The target is a DUF3553 domain-containing protein from Phyllobacterium, possibly a single domain of it, with this sequence: MEQPDLVSKYRASLKQGDAVKILTREPSENIPDSSDWKQAKVVSSSEQALTVIYVDGGQEVIPWNSGRICTSITS

The starting design is an 80-residue helical minibinder: SAELAALFSPENIRRHKRIIRRTIRRNGGSPEKAYDGIFRDVLREMRRLAPGVSREALREALRANKSPLVFEVTQEMKAQ

Predicted complex (target, then binder):
């Protein structure tokens, strides 16, 4: 019995240089303010995590299971 | 567990996506502003659908799947 592989499809959709936003904390059941997000670009990925580079040049490895990655667009 | 795995059936994914879409619209179309509200509301739904699964296991599963689900919803909203 196979499950939908949402995470694998999502990983495959992210390419080097793609814009993402990274939550500076874990998601919570409360509404965060917008200052909790940092803009970043994809550097690389692995089965476990996404490596991003921030505007200031800092890099971070973000686990896929952190819930901290957003690739959405503002309206 | 089988109960946890069932939360990601096509039918249940459609349920989660409906919640995500409504929450994004309520937040002016911004998935960023909606992100914690999505976590709260989908988790509540998951607790109803899978009452035998611990709250922490549901949170872990949702943390793993929320970004892909939000991505799919935003792609669908762009196509409309």
């Amino acid at each position: 019995m196979e499950q939908p592989d949402l995470v694998s499809k999502y990983r495959a959709s992210l390419k080097q240089g793609d814009a993402v936003k990274i939550l500076t904390r874990e998601p919570s059941e409360n509404i965060p303010d917008s200052s909790d997000w940092k803009q970043a670009k994809v550097v690389s990925s692995s089965e476990q995590a996404l490596t991003v580079i921030y505007v200031d040049g800092g890099q971070e490895v973000i686990p896929w299971n952190s819930g901290r990655i957003c690739t959405s667009i503002t309206s | 567990s089988a109960e946890l795995a069932a939360l990601f059936s096509p039918e249940n994914i459609r349920r989660h996506k409906r919640i995500i879409r409504r929450t994004i619209r309520r937040n002016g179309g911004s998935p960023e502003k909606a992100y914690d509200g999505i976590f709260r509301d989908v988790l509540r739904e998951m607790r109803r659908l899978a009452p035998g699964v611990s709250r922490e296991a549901l949170r872990e599963a949702l943390r793993a799947n929320k970004s892909p689900l939000v991505f799919e919803v935003t792609q669908e909203m762009k196509a409309q």

The site on the target spans a helix bearing L6, V7, Y10 and S13, strands bearing K21, W37, I69 and C70, and neighbouring loops, including a polar stretch from R25 to E29. The binder meets it with helices 3 and 4. Every structure and every change in binding described here is computed, and none is measured. Each trial makes one substitution in the best design so far, and only improvements are carried forward.

## Trial 1: D36→V

Binder D36, in helix 3, forms a salt bridge with target R25, hydrogen-bonds to the backbone of S28 and lies against S28 and P32. D36→V is predicted to weaken binding greatly. No reliable complex emerges, probably because valine can supply neither the charge nor the hydrogen bond.

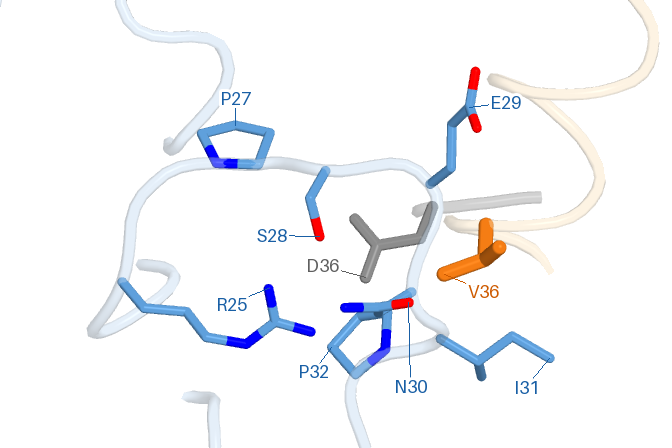
D36→V, with the old side chain gray, the new one orange and target residues, including R25, S28 and P32, blue. Throughout, dashed lines are the polar contacts of just the one model drawn; only those that persist from model to model count as bonds in the text.

## Trial 2: P31→S

Binder P31, in helix 3, grazes target C70 and I73. The P31→S variant shows a predicted loss of affinity. Serine brushes target C70 and S72, a difference too small to explain the result.

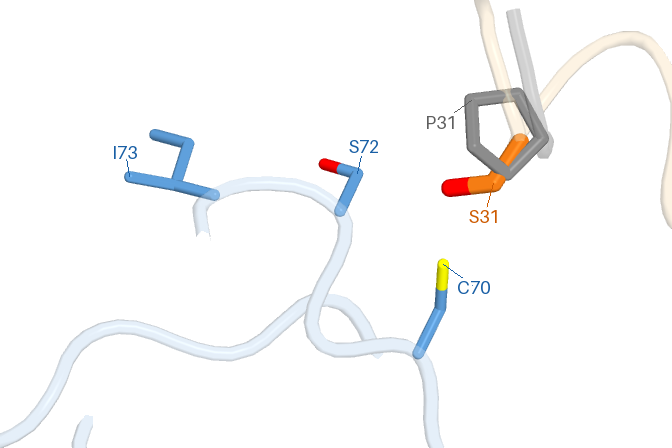
P31→S beside target C70, S72 and I73.

## Trial 3: K78→G

Near the end of helix 4, binder K78 only just reaches target I73. K78→G yields a binder expected to grip far less firmly. Its position on the target becomes uncertain. With so little contact at stake, glycine's tendency to loosen helices is a plausible cause.

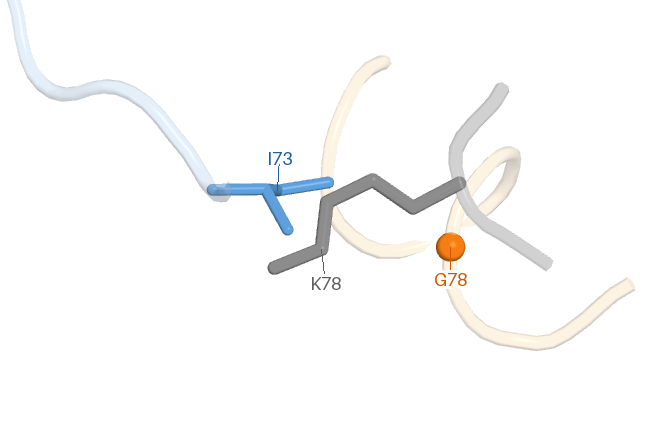
K78→G beside target I73.

## Trial 4: E72→F

Binder E72, in helix 4, makes glancing contact with target L6. Given E72→F, binding is expected to be greatly diminished. Although phenylalanine might seem a good partner for leucine, no dependable complex is found, and the old contact does not explain why.

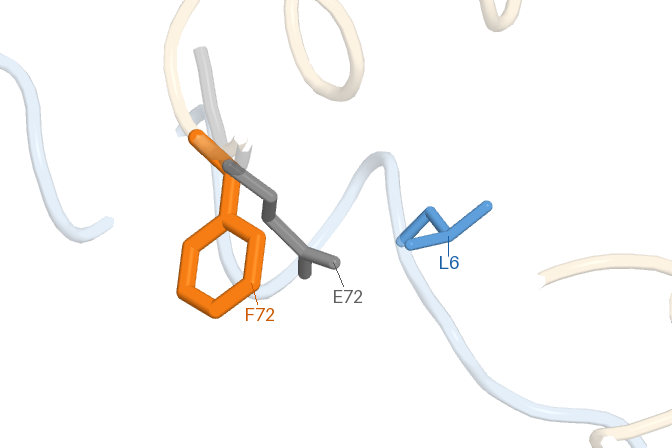
E72→F near target L6, overlaid on the earlier design's pose.

## Trial 5: P68→A

Binder P68, in helix 4, nestles against L6, V7 and Y10 of the target helix. Relative to the best design so far, P68→A is predicted to strongly disfavor complex formation. The variant cannot be placed reliably, perhaps because this design needs the packing or rigidity of the proline ring.

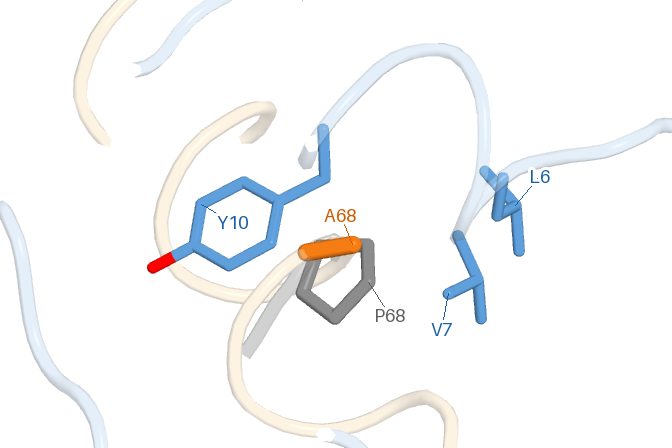
P68→A near target L6, V7 and Y10, overlaid on the earlier pose.

## Trial 6: D36→F

Phenylalanine now replaces the binder aspartate that pairs with target R25 and the S28 backbone. D36→F is predicted to weaken binding severely. As with valine, no clear binding mode remains, suggesting that nonpolar bulk cannot replace these polar bonds.

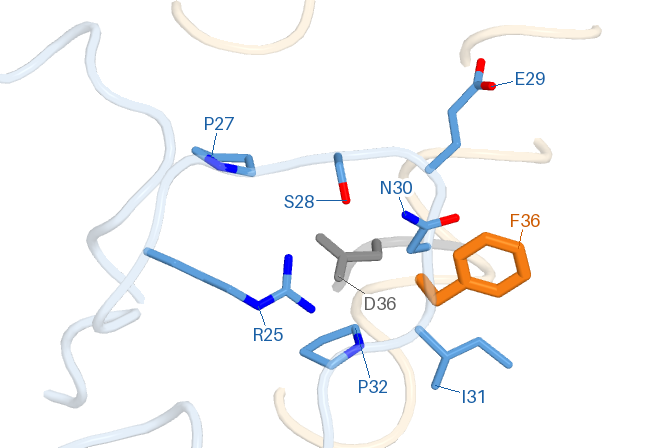
D36→F beside the target loop carrying R25, S28 and P32.

## Trial 7: Y35→I

Binder Y35, in helix 3, rests on target W37 and C70 and hydrogen-bonds to the backbone of I69. Y35→I brings a large predicted loss of affinity. The arrangement becomes uncertain, probably because isoleucine has neither a broad ring nor a side-chain hydrogen-bond donor.

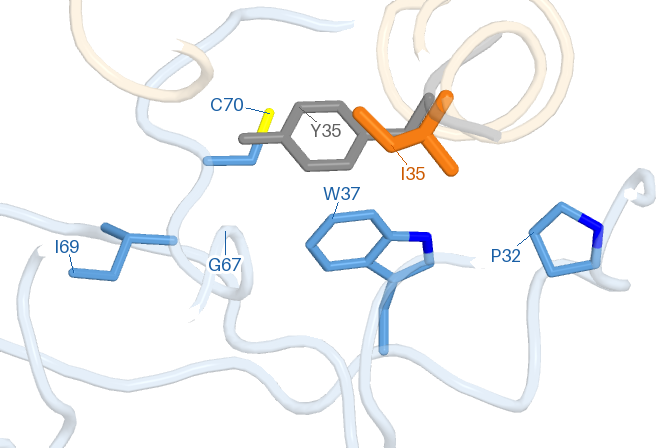
Y35→I near target W37, I69 and C70, overlaid on the earlier pose.

## Trial 8: L43→A

Binder L43, in helix 3, leans against target E29. L43→A yields a binder predicted to hold much less firmly. No trustworthy complex results; alanine may be too short to support the glutamate.

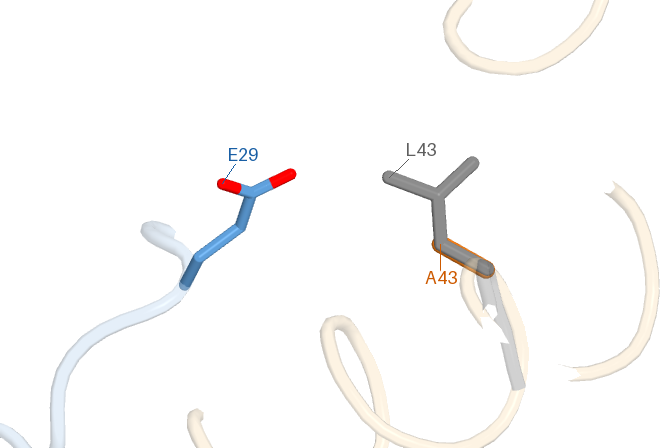
L43→A near target E29, overlaid on the earlier pose.

## Trial 9: F71→T

Binder F71, in helix 4, contacts the target's Y10, S13 and T71. Given F71→T, expected binding falls sharply. The binder has no reliable placement, plausibly because threonine cannot span the target's helix and strand as the ring does.

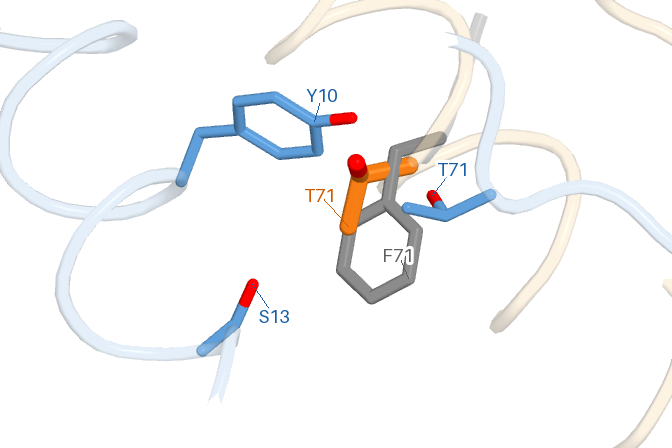
Binder F71→T near target Y10, S13 and T71, overlaid on the earlier pose.

## Trial 10: P31→G

Glycine replaces the binder proline that skims target C70 and I73. Relative to the best design so far, P31→G is computed to strongly disfavor the complex. No convincing pose is found. Since serine also fares poorly, proline's rigid backbone may matter more than its contacts.

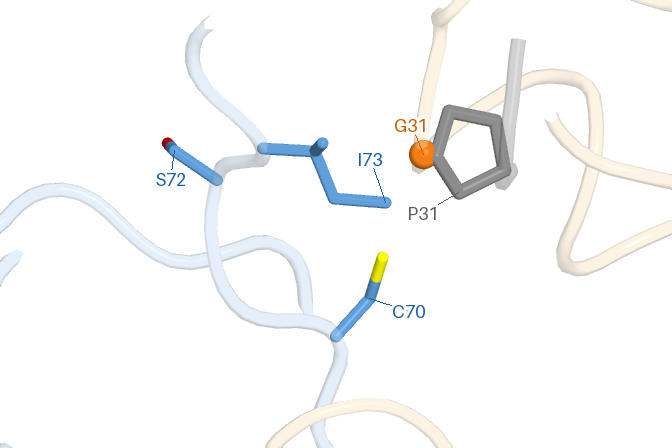
P31→G beside target C70, S72 and I73.

## Trial 11: L43→K

This substitution puts a positive charge where binder leucine meets target E29. L43→K is predicted to weaken binding greatly. A salt bridge is conceivable, but no reliable complex supports one. Together with the alanine result, this suggests a need for hydrophobic bulk.

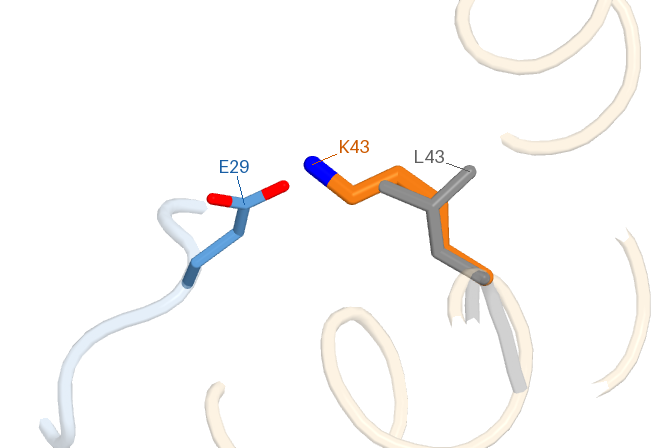
L43→K near target E29, overlaid on the earlier pose.

## Trial 12: L69→Y

Binder L69, in helix 4, makes a hydrophobic contact with target L6. The L69→Y variant shows a large predicted affinity loss. Its placement is unresolved, and tyrosine may be too large or too polar here.

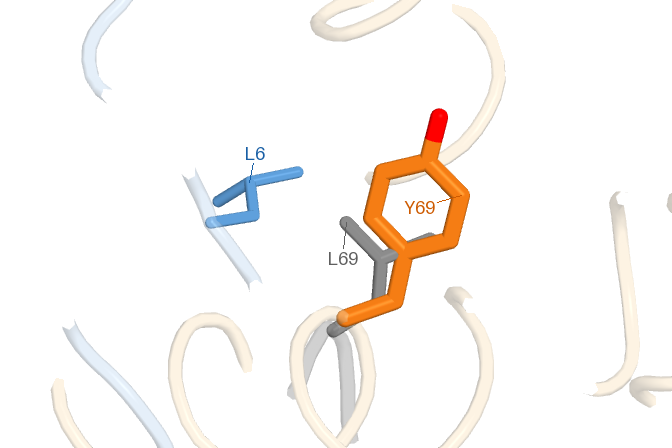
L69→Y beside target L6.

## Trial 13: Y35→W

Tryptophan replaces the binder tyrosine that touches target W37 and C70 and bonds to the I69 backbone. Y35→W yields a binder predicted to grip more firmly, and it is carried forward.

The new ring keeps target W37 and C70, adds packing against G67 and I69, and hydrogen-bonds to the G67 backbone instead. Binder S67 also gains packing against target I69. Unlike isoleucine, tryptophan preserves an aromatic face and a donor, and it probably fills the space better than tyrosine.

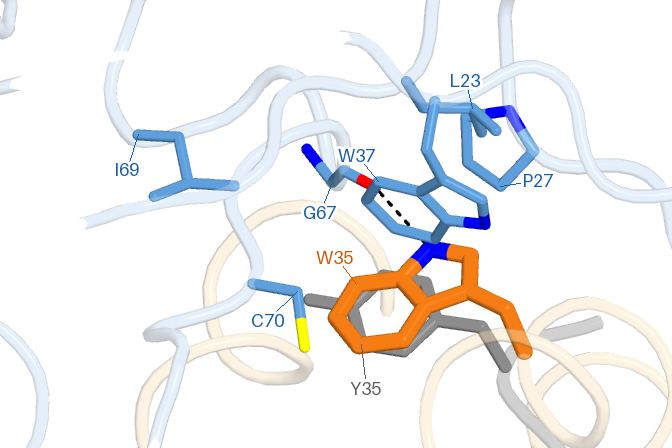
Y35→W among target residues including W37, G67, I69 and C70.

## Trial 14: P68→A

Alanine again replaces binder P68, which touches target L6, V7 and Y10, now in the design containing W35. Given P68→A, binding is expected to improve, and the substitution is kept.

Alanine retains target L6 and Y10 but loses V7, so the contacts do not explain the gain. Perhaps W35 anchors the binder well enough for alanine's helix preference to pay off. The contrast with trial 5 shows that a substitution's predicted effect can depend on the rest of the sequence.

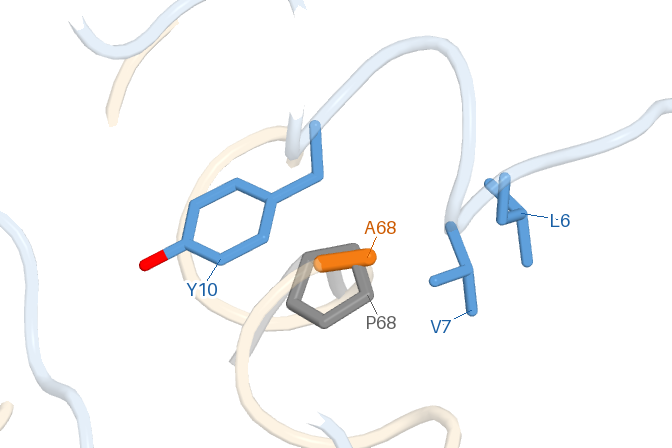
P68→A beside target L6, V7 and Y10.

## Trial 15: E56→S

Binder E56, in helix 4, has no lasting contact with the target. Relative to the best design so far, E56→S is predicted to strongly disfavor association. No dependable pose remains. The cause may be internal, since serine supports helices less well than glutamate.

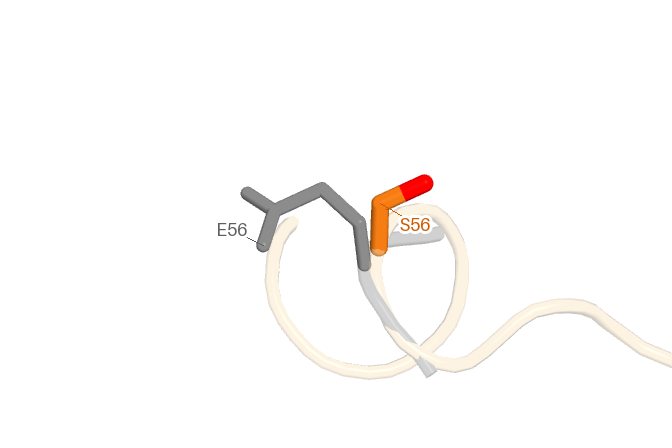
E56→S overlaid on the earlier pose, with no target residue close enough to draw.

## Trial 16: G37→R

Binder G37 follows D36 in helix 3 and makes no consistent target contact. G37→R is predicted to weaken binding drastically. The complex becomes uncertain, possibly because a long, charged side chain crowds its neighbours.

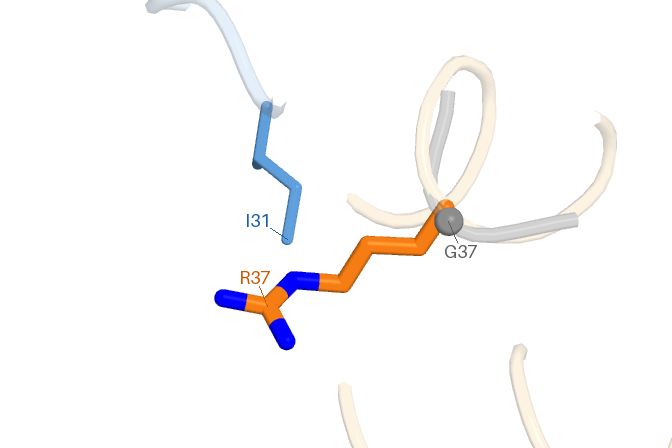
Binder G37→R near target I31, overlaid on the earlier pose.

## Trial 17: F39→M

Binder F39, in helix 3, lies across target P27, S28 and E29. F39→M gives a large loss in predicted affinity. No clear binding mode is found, suggesting that flexible methionine cannot replace a flat ring against this loop.

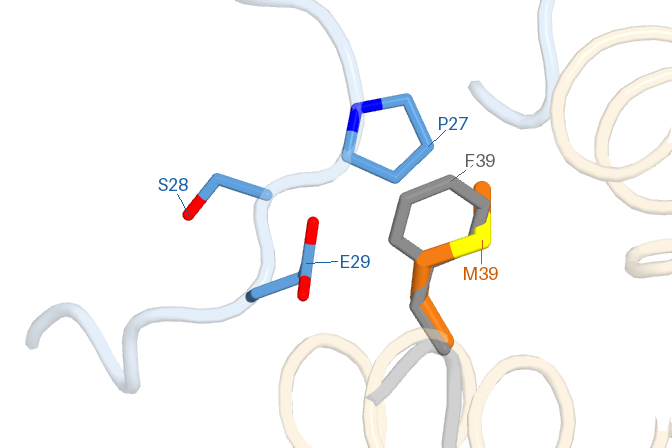
F39→M near target P27, S28 and E29, overlaid on the earlier pose.

## Trial 18: F71→S

Serine replaces the binder ring that reaches target Y10, S13 and T71. F71→S yields a binder expected to grip far less firmly. Serine keeps only Y10, and binder L43 loses its contact with target E29. As with threonine, a small polar group seems unable to cover this patch.

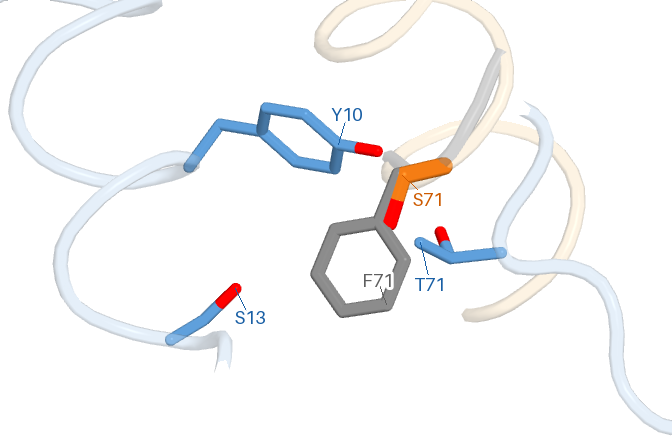
Binder F71→S beside target Y10, S13 and T71.

## Trial 19: K66→L

In the best design so far, binder K66 in helix 4 makes only marginal contact with target P27. Given K66→L, binding is expected to improve, and the substitution is kept.

Leucine settles against target P27, and binder R63 gains packing and a salt bridge with target E26. Packing is lost between binder P31 and target C70, and between binder W35 and target G67. A nonpolar partner for the proline ring and the new charge pair probably outweigh those losses.

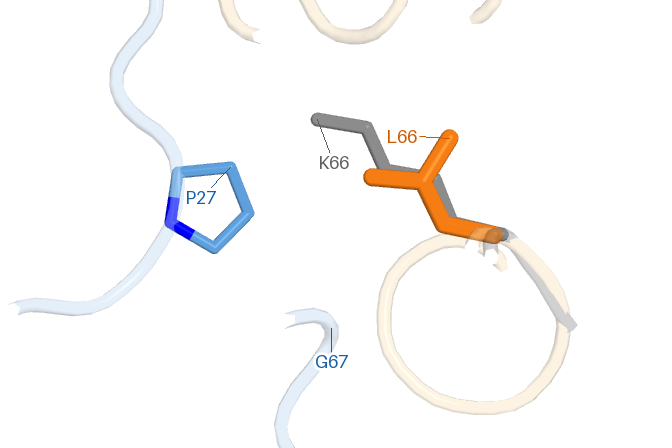
K66→L beside target P27 and G67.

## The resulting design

The best design overall combines Y35→W, P68→A and K66→L. Its predicted binding is far better than that of the start, and its interface is modelled with confidence. Its sequence is: SAELAALFSPENIRRHKRIIRRTIRRNGGSPEKAWDGIFRDVLREMRRLAPGVSREALREALRANLSALVFEVTQEMKAQ

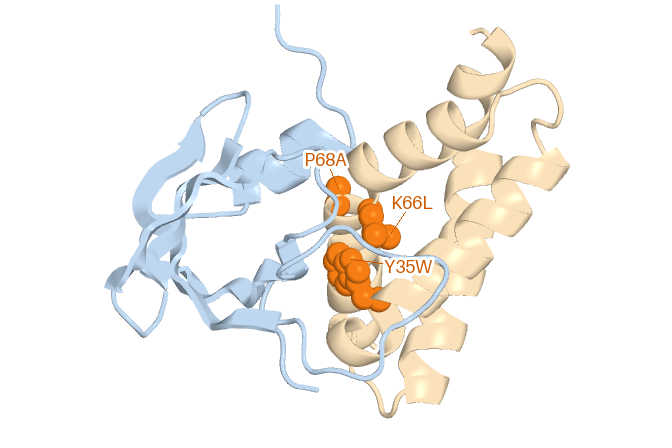
The whole final complex, with the target pale blue, the binder pale orange and side chains that differ from the start as orange spheres.

On binder helix 3, the predictions favor tryptophan at 35, covering target W37, I69 and C70 while bonding to the G67 backbone. Along the target's polar loop they favor aspartate at 36 for R25, phenylalanine at 39 over P27 to E29, and leucine at 43. Salt bridges from binder E32 to target K21, binder R47 and R59 to target E29, and binder R63 to target E26 add to the modelled interface, though no trial alters these residues.

On helix 4, the predictions favor nonpolar side chains: leucine at 66 for target P27, leucine at 69 for target L6, phenylalanine at 71 for the patch around target Y10, and alanine at 68 once W35 is present. They disfavor removing the interface's aromatic rings, making 36 hydrophobic, shrinking or charging 43, and placing bulky rings at 69 or 72. They also favor keeping binder P31, G37, E56 and K78, where substitutions prove costly despite little or no contact with the target.